The binder covers a surface of a DUF4440 domain-containing protein from Ditylenchus destructor that is made up of one side of a helix, the loop following it, and neighbouring strands and loops. Aromatic and aliphatic side chains lie here alongside several charged ones.

Target sequence: MPLSQTEIDSLINDFIEKFDQGMAKHDAKALAELYHPHATFVTTGVKCDYGREAILKALKLFLESVPPLFKMHPELNVEAGNGEYLITRGYYTWKDATKRPYEIIFKKGSDGKYLAYHDEMGV

The binder is a nanobody (VHH) of 114 residues, whose binding loops are called CDR1, CDR2 and CDR3.

Starting sequence: DVQLQESGGGLVQAGGSLRLSCAASGSSGRFLAMGWWRQAPGKEREFVARIFGGEVKDLADSVKGRFTISIDSAENTLALQMNRLKPEDTAVYYCFAILDEKYWGQGTQVTVSS

Structure prediction before any mutation:
Amino acid sequence: MPLSQTEIDSLINDFIEKFDQGMAKHDAKALAELYHPHATFVTTGVKCDYGREAILKALKLFLESVPPLFKMHPELNVEAGNGEYLITRGYYTWKDATKRPYEIIFKKGSDGKYLAYHDEMGV
Amino acid sequence: DVQLQESGGGLVQAGGSLRLSCAASGSSGRFLAMGWWRQAPGKEREFVARIFGGEVKDLADSVKGRFTISIDSAENTLALQMNRLKPEDTAVYYCFAILDEKYWGQGTQVTVSS
């Protein structure tokens, strides 16, 4: 069944809230659990990491690299494949409000939950 | 293999200035972050300054307004301009860089005499 725009926005906002919270707590394990076991994590122009173990390491390095007050700001939320995928595009900011782009594709699991499947973050 | 080489340390009188440099070699790509930590005798290491993505700067409260961090992307060189130095700034200053691992330089001594 296709998702309504309200449902799409709610699911993506739930992810964003958990991600912002994990960043604020510097909880790399909690952040890594938001990703599909076979996900990709791209730091644009720097590297690409495949799989949850590599993503956990990348998130630890990301947490050590960033200024405080990370926050995600979605600009476009859509679905594809009759709800099999969700896509969010937007930007994230720091304390000084510098904007960096992101794009995340979520995949629906057999349990009906969405996990980040492809995540590209500009730096 | 990434190597970081600091330079510019030395002895200076209180109120003076120093400019530290850190040259990075052994990487064909850009670093996620670069910055400085320092360690005074008998104290734990403390954060001084960082640049994320070559653009977003973050400085410790104790050095804001006195220190400036910058990067020369053409020369792949990180700099720390230290003005109005105090005896409390005396420490070994370490350059760091983050890519696929966290890399450290050997350190350079800064000594501020009263």

Residues are numbered sequentially along each chain, not by an antibody scheme. Each step makes one edit to the template, the best binder so far. All structures and binding effects are computed estimates that await experimental confirmation.

## Step 1: D58→V

Binder D58, in CDR2, rests against target P67. On a first prediction, D58→V seems binding-neutral, and the template is unchanged. Valine meets the same proline, which suggests that this contact does not need a negative charge.

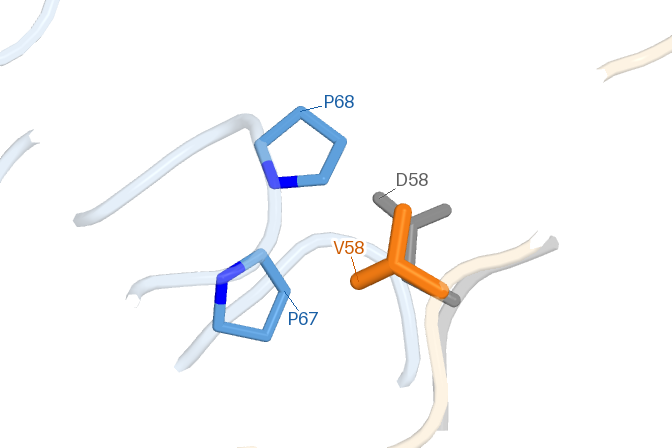
D58→V beside target P67 and P68, with the old side chain in gray, the new one in orange and target residues in blue. The close-ups each come from a single predicted structure, whose polar contacts are dashed; the text follows the consensus of the predictions, so the two can differ.

## Step 2: L99→K

Binder L99, in CDR3, only grazes target V46, K47 and L61. Our calculations indicate that L99→K favors complex formation, and the edit joins the template. Lysine settles against target V46, and binder R30 gains a hydrogen bond to the backbone of target T44. Lysine may suit this site because its hydrocarbon stem can pack while its charged tip stays in water.

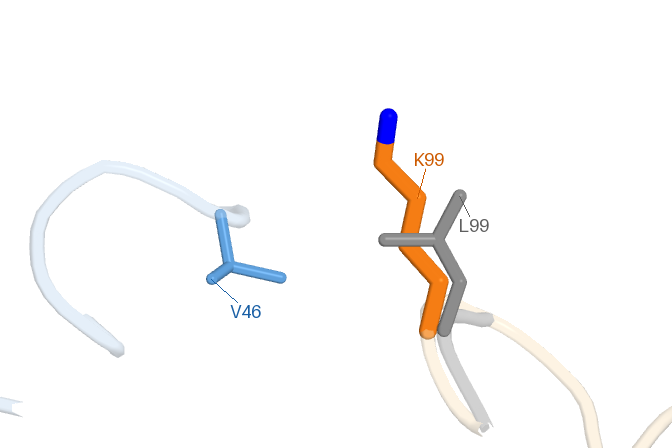
L99→K beside target V46.

## Step 3: D58→G

The edit D58→G removes the binder side chain that lies against target P67. The predicted outcome for binding is a large decline, so aspartate stays. Glycine makes no lasting target contact, and binder R50 loses its hydrogen bond to the backbone of target E64. Lost packing and a looser backbone may both contribute.

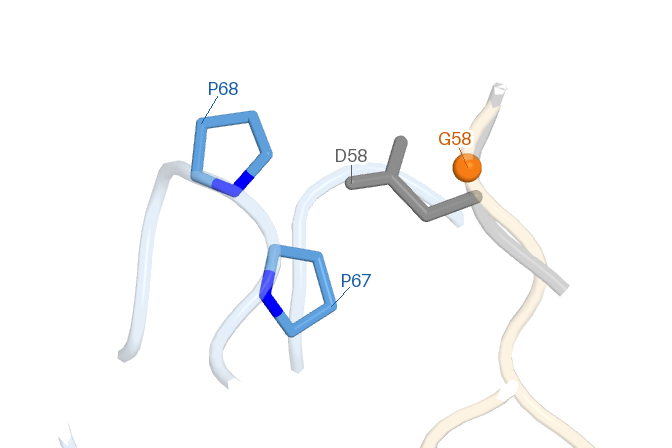
D58→G with target P67 and P68.

## Step 4: K57→T

Binder K57, in CDR2, has no persistent contact with the target. In the model, K57→T seems to help binding, and it is carried forward. Threonine only brushes target D96, too little to explain the gain. Its β-branched side chain may steady the local backbone.

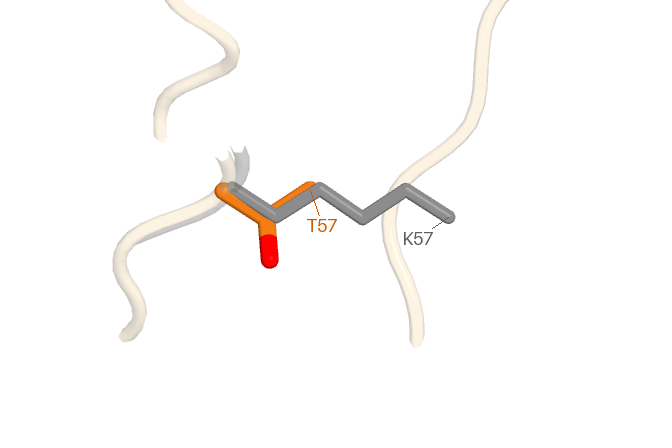
K57→T, with no target residue near enough to be drawn.

## Step 5: K99→R

Binder K99 lies against target V46. Calculations indicate that K99→R is neutral toward complex formation, so lysine is retained. Arginine keeps the contact, consistent with either long, positively charged side chain serving here.

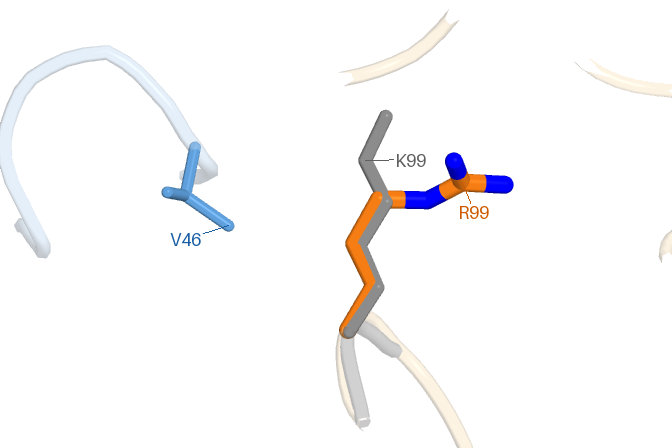
K99→R beside target V46.

## Step 6: G54→I

The edit G54→I adds a branched side chain at a binder CDR2 position with no stable target contact. The computed result is a steep decline in binding, and glycine stays. Isoleucine finds no contact either, while binder R30 loses its hydrogen bond to the backbone of target V123 and binder L32 leaves target T43. Glycine probably permits a loop conformation that isoleucine cannot easily adopt, with effects reaching CDR1.

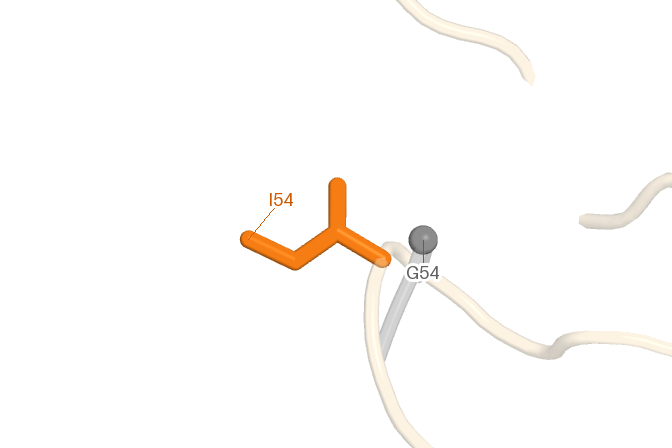
G54→I, with no target residue close enough to show.

## Step 7: V56→G

Binder V56, in CDR2, sits against target W94 and T98. On prediction, V56→G appears to help binding, and it enters the template. Glycine only skims target P67, W94 and D96. Binder F52 now reaches target Y92, although binder I98 loses contact with target S65. Removing the side chain may let F52 seat more fully.

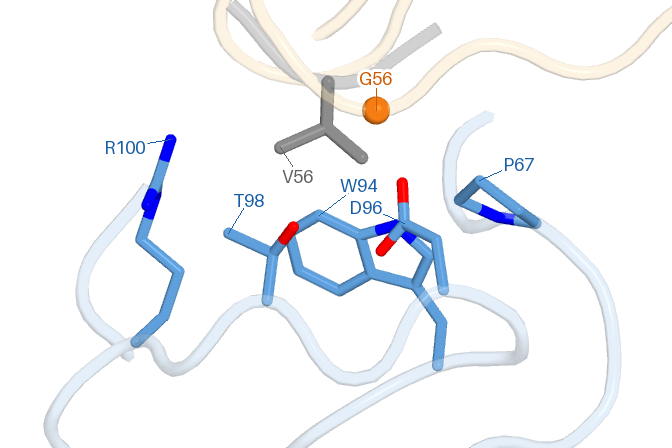
V56→G among target P67, W94, D96, T98 and R100.

## Step 8: I98→L

Binder I98, in CDR3, presses against L61 and E64 on the target helix. Our calculations indicate that I98→L strongly disfavors complex formation, and the edit is dropped. The binder can no longer be placed reliably, so there are no new contacts to interpret. The two residues are isomers, which points to shape as the likely constraint.

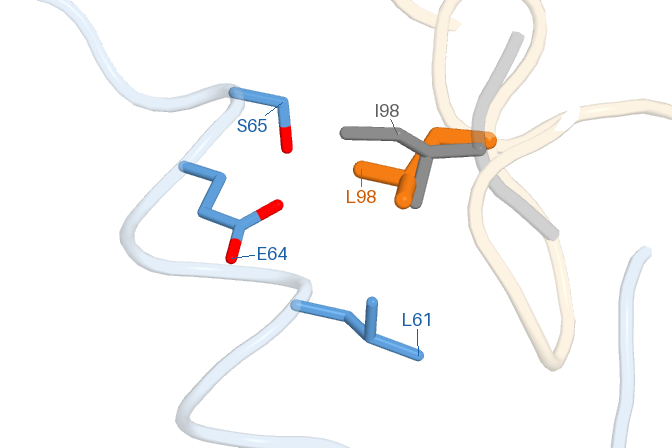
I98→L with target L61, E64 and S65.

## Step 9: D58→V

The edit D58→V is made again, now in a template where binder D58 forms a salt bridge with target K95. The expected outcome for binding is essentially no change, and aspartate remains. Valine lies against target P67, and binder R50 gains a hydrogen bond to the backbone of target V66. These contacts may offset the lost salt bridge.

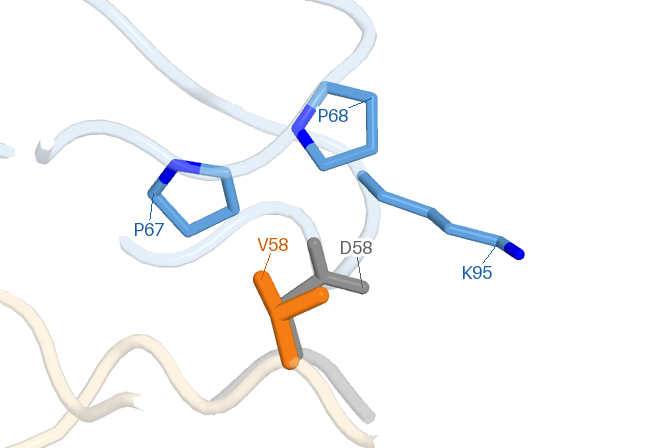
D58→V near target P67, P68 and K95.

## Step 10: R30→K

Binder R30, in CDR1, hydrogen-bonds to the backbone of target T44 and V123. As modelled, R30→K seems binding-neutral, and the template keeps arginine. Lysine contacts target G45, V46 and V123, retains the bond to V123, and forms a backbone-to-backbone hydrogen bond with G45. Either long, basic donor can apparently engage this exposed backbone.

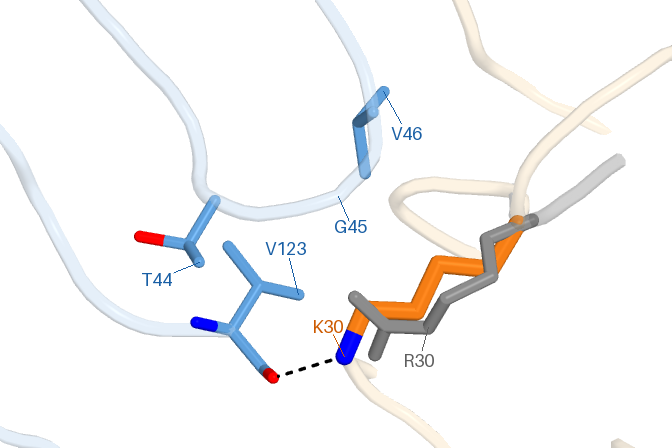
R30→K with target T44, G45, V46 and V123.

## Step 11: F52→R

Binder F52, in CDR2, nestles among target F62, S65, V66, P67, Y92, W94 and V123. Calculations indicate that F52→R heavily disfavors the complex, so phenylalanine stays. Arginine keeps only target V66 and P67. Binder L32 parts from target F62, and binder R50 loses its bond to the backbone of target S65. A charge probably fits this largely nonpolar pocket poorly, and separation of the like charges on binder K64 and target K95 does not appear to compensate.

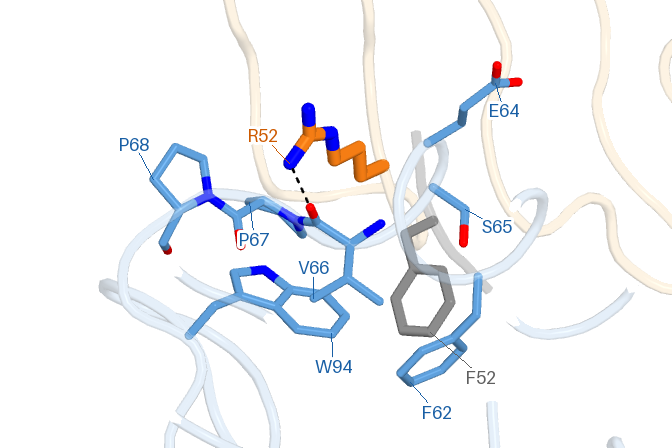
F52→R with target residues including F62, V66, P67 and W94.

## Step 12: F52→L

The edit F52→L replaces the binder's ring in the same pocket with a smaller aliphatic group. The predicted outcome is a large decline in binding, and the template stands. Leucine reaches target S65, V66, W94 and V123 but misses F62, P67 and Y92. Binder L32 loses target T43 and F62, and binder R50 loses its bond to target S65. Hydrophobicity alone seems insufficient without the broad aromatic ring.

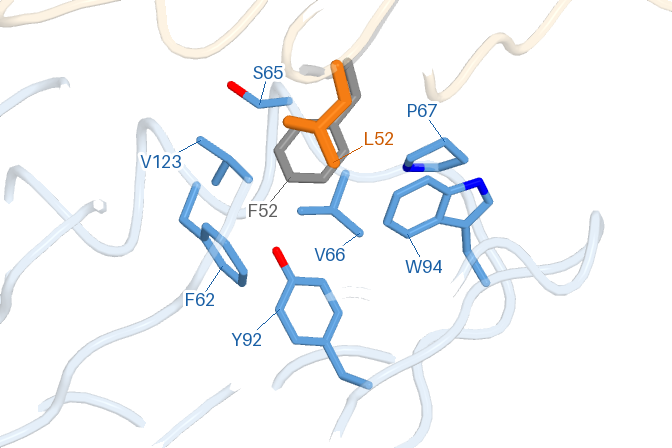
F52→L among target F62, S65, V66, P67, Y92, W94 and V123.

## Step 13: E101→D

Binder E101, in CDR3, forms a salt bridge with target K57. In the prediction, E101→D seems to leave binding about the same, and glutamate is kept. Aspartate preserves the bridge, so charge probably matters more here than length.

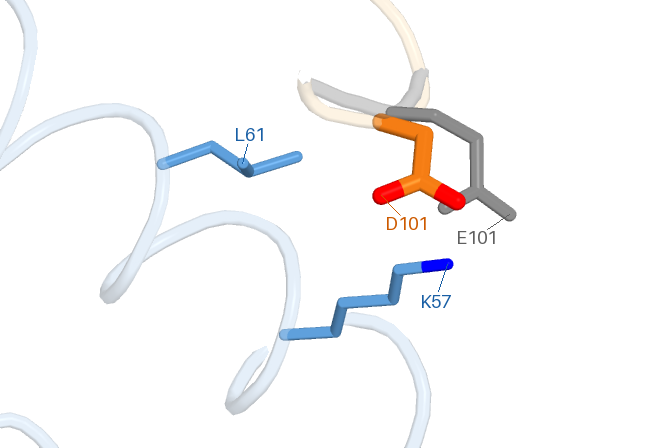
E101→D beside target K57 and L61.

## Step 14: I98→W

The edit I98→W puts a large ring where the binder's isoleucine meets target L61 and E64. Our calculations indicate that it strongly disfavors complex formation, and it is discarded. No dependable arrangement of the complex emerges. Tryptophan may be too bulky to lie against the helix, though no contacts are available to confirm this.

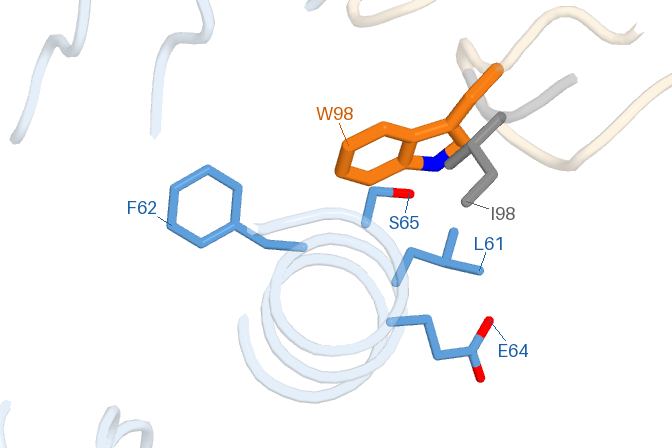
I98→W with target L61, F62, E64 and S65.

## Step 15: G56→N

The edit G56→N adds a polar side chain where the binder lightly touches target P67, W94 and D96. The computed outcome for binding is a decline, so glycine remains. Asparagine contacts target W94 and T98 and hydrogen-bonds to T98, but binder R50 loses its bond to the backbone of target S65. The local gains seem to come at the expense of the wider fit.

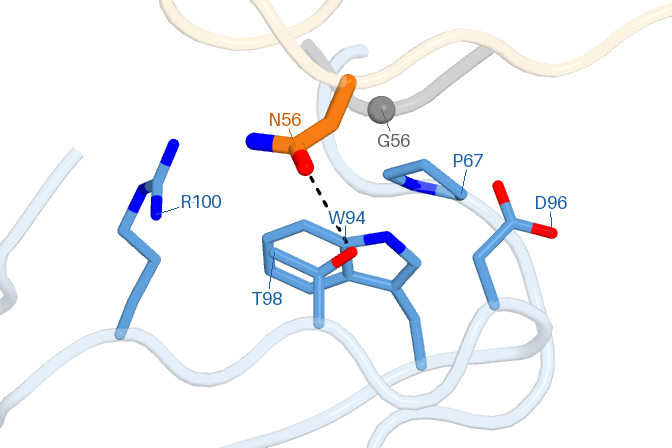
G56→N among target P67, W94, D96, T98 and R100.

## Step 16: I98→V

The edit I98→V trims one carbon from the binder side chain that meets target L61 and E64. In the model it seems to hurt binding, and isoleucine stays. Valine reaches only target L61, binder L32 loses target T43, and the salt bridge from binder E101 to target K57 breaks. Valine shares isoleucine's β-branch, perhaps explaining why it costs less than leucine or tryptophan, but it lacks the reach.

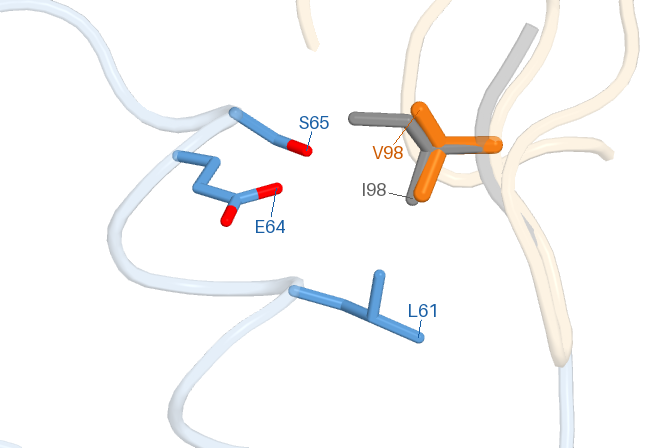
I98→V with target L61, E64 and S65.

## Step 17: G56→L

Binder G56 makes only glancing contact with target P67, W94 and D96. Calculations indicate that G56→L greatly disfavors complex formation, and the template is unchanged. Leucine lies against these residues and binder I98 regains target S65, but binder F52 loses target P67 and Y92. Together with valine and asparagine, this suggests that a side chain here hinders the seating of neighbouring binder residues.

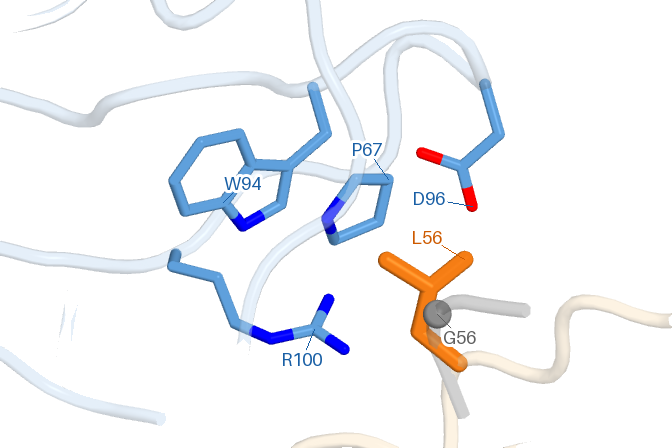
G56→L near target P67, W94, D96 and R100.

## Step 18: L32→P

The edit L32→P alters a binder CDR1 residue that contacts target T43, F62, S65 and V123. The predicted outcome is a sharp decline in binding, and leucine is retained. The binder's placement becomes uncertain, so contacts cannot supply the reason. Proline probably both removes hydrophobic packing and distorts the backbone.

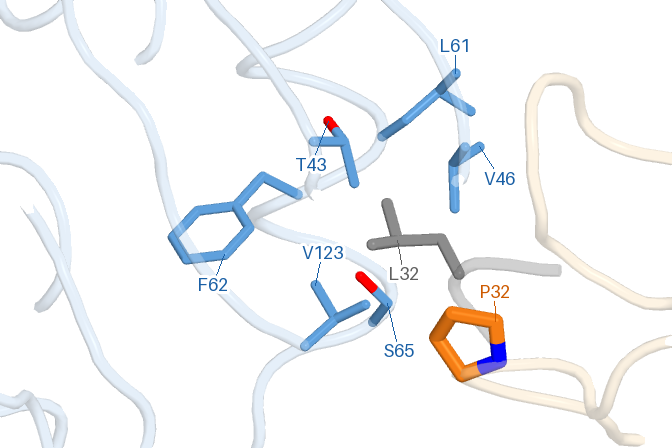
L32→P among target T43, V46, L61, F62, S65 and V123.

## Step 19: R30→F

Binder R30 hydrogen-bonds to the target backbone at T44 and V123. As modelled, R30→F seems to hurt binding severely, and arginine stays. Phenylalanine rests against target V123, and the binder shifts position. Binder L32 loses target F62, and binder R50 loses both its packing and its hydrogen bond with target S65. Since lysine is tolerated, the likely cause is the loss of a charged hydrogen-bond donor.

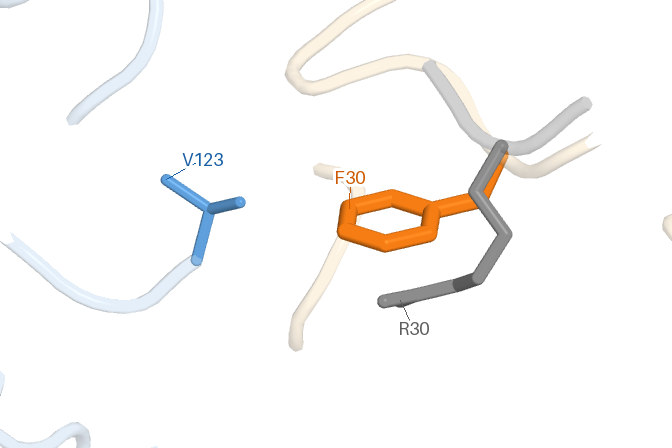
R30→F beside target V123, with the old binder laid onto the new pose.

## The resulting design and the target's preferences

The best design carries L99→K, K57→T and V56→G. It is predicted to bind far better than the starting design, and its interface is modelled with confidence.

Final sequence: DVQLQESGGGLVQAGGSLRLSCAASGSSGRFLAMGWWRQAPGKEREFVARIFGGEGTDLADSVKGRFTISIDSAENTLALQMNRLKPEDTAVYYCFAIKDEKYWGQGTQVTVSS

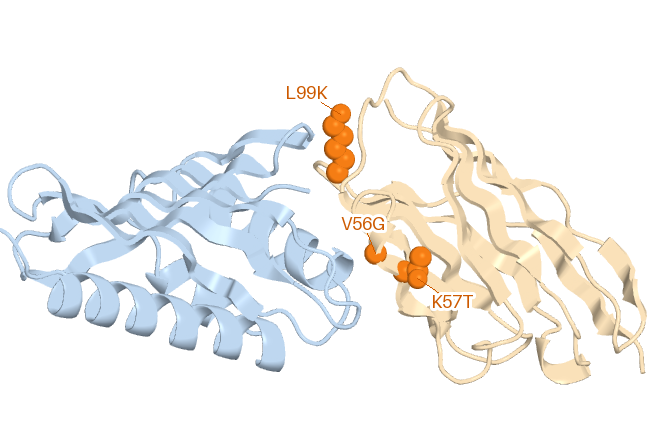
The whole final complex, with the target in pale blue, the binder in pale orange and the side chains that differ from the start as orange spheres.

The predictions favor a closely fitted nonpolar centre. This needs an aromatic ring at binder position 52, among target F62, P67, Y92 and W94, and isoleucine at binder position 98, against the target helix. Binder L32 adds packing against target F62 and V123, although proline is the only alternative tested.

Around this centre, they favor a long basic donor at binder position 30 for the target backbone, either acid at 101 for target K57, and lysine or arginine at 99 beside target V46. Binder R50, E55 and K102 make further polar contacts, with the target helix backbone, R100 and E64 respectively, but no edit tests them. Within CDR2, the predictions favor glycine at 54 and 56, threonine over lysine at 57, and aspartate or valine at 58.

The binder edits they disfavor are replacing the ring at 52, reshaping 98, adding bulk at 54 or 56, and placing phenylalanine at 30, proline at 32 or glycine at 58. As position 56 suggests, extra local contact need not improve predicted binding if it disturbs the fit of the residues around it.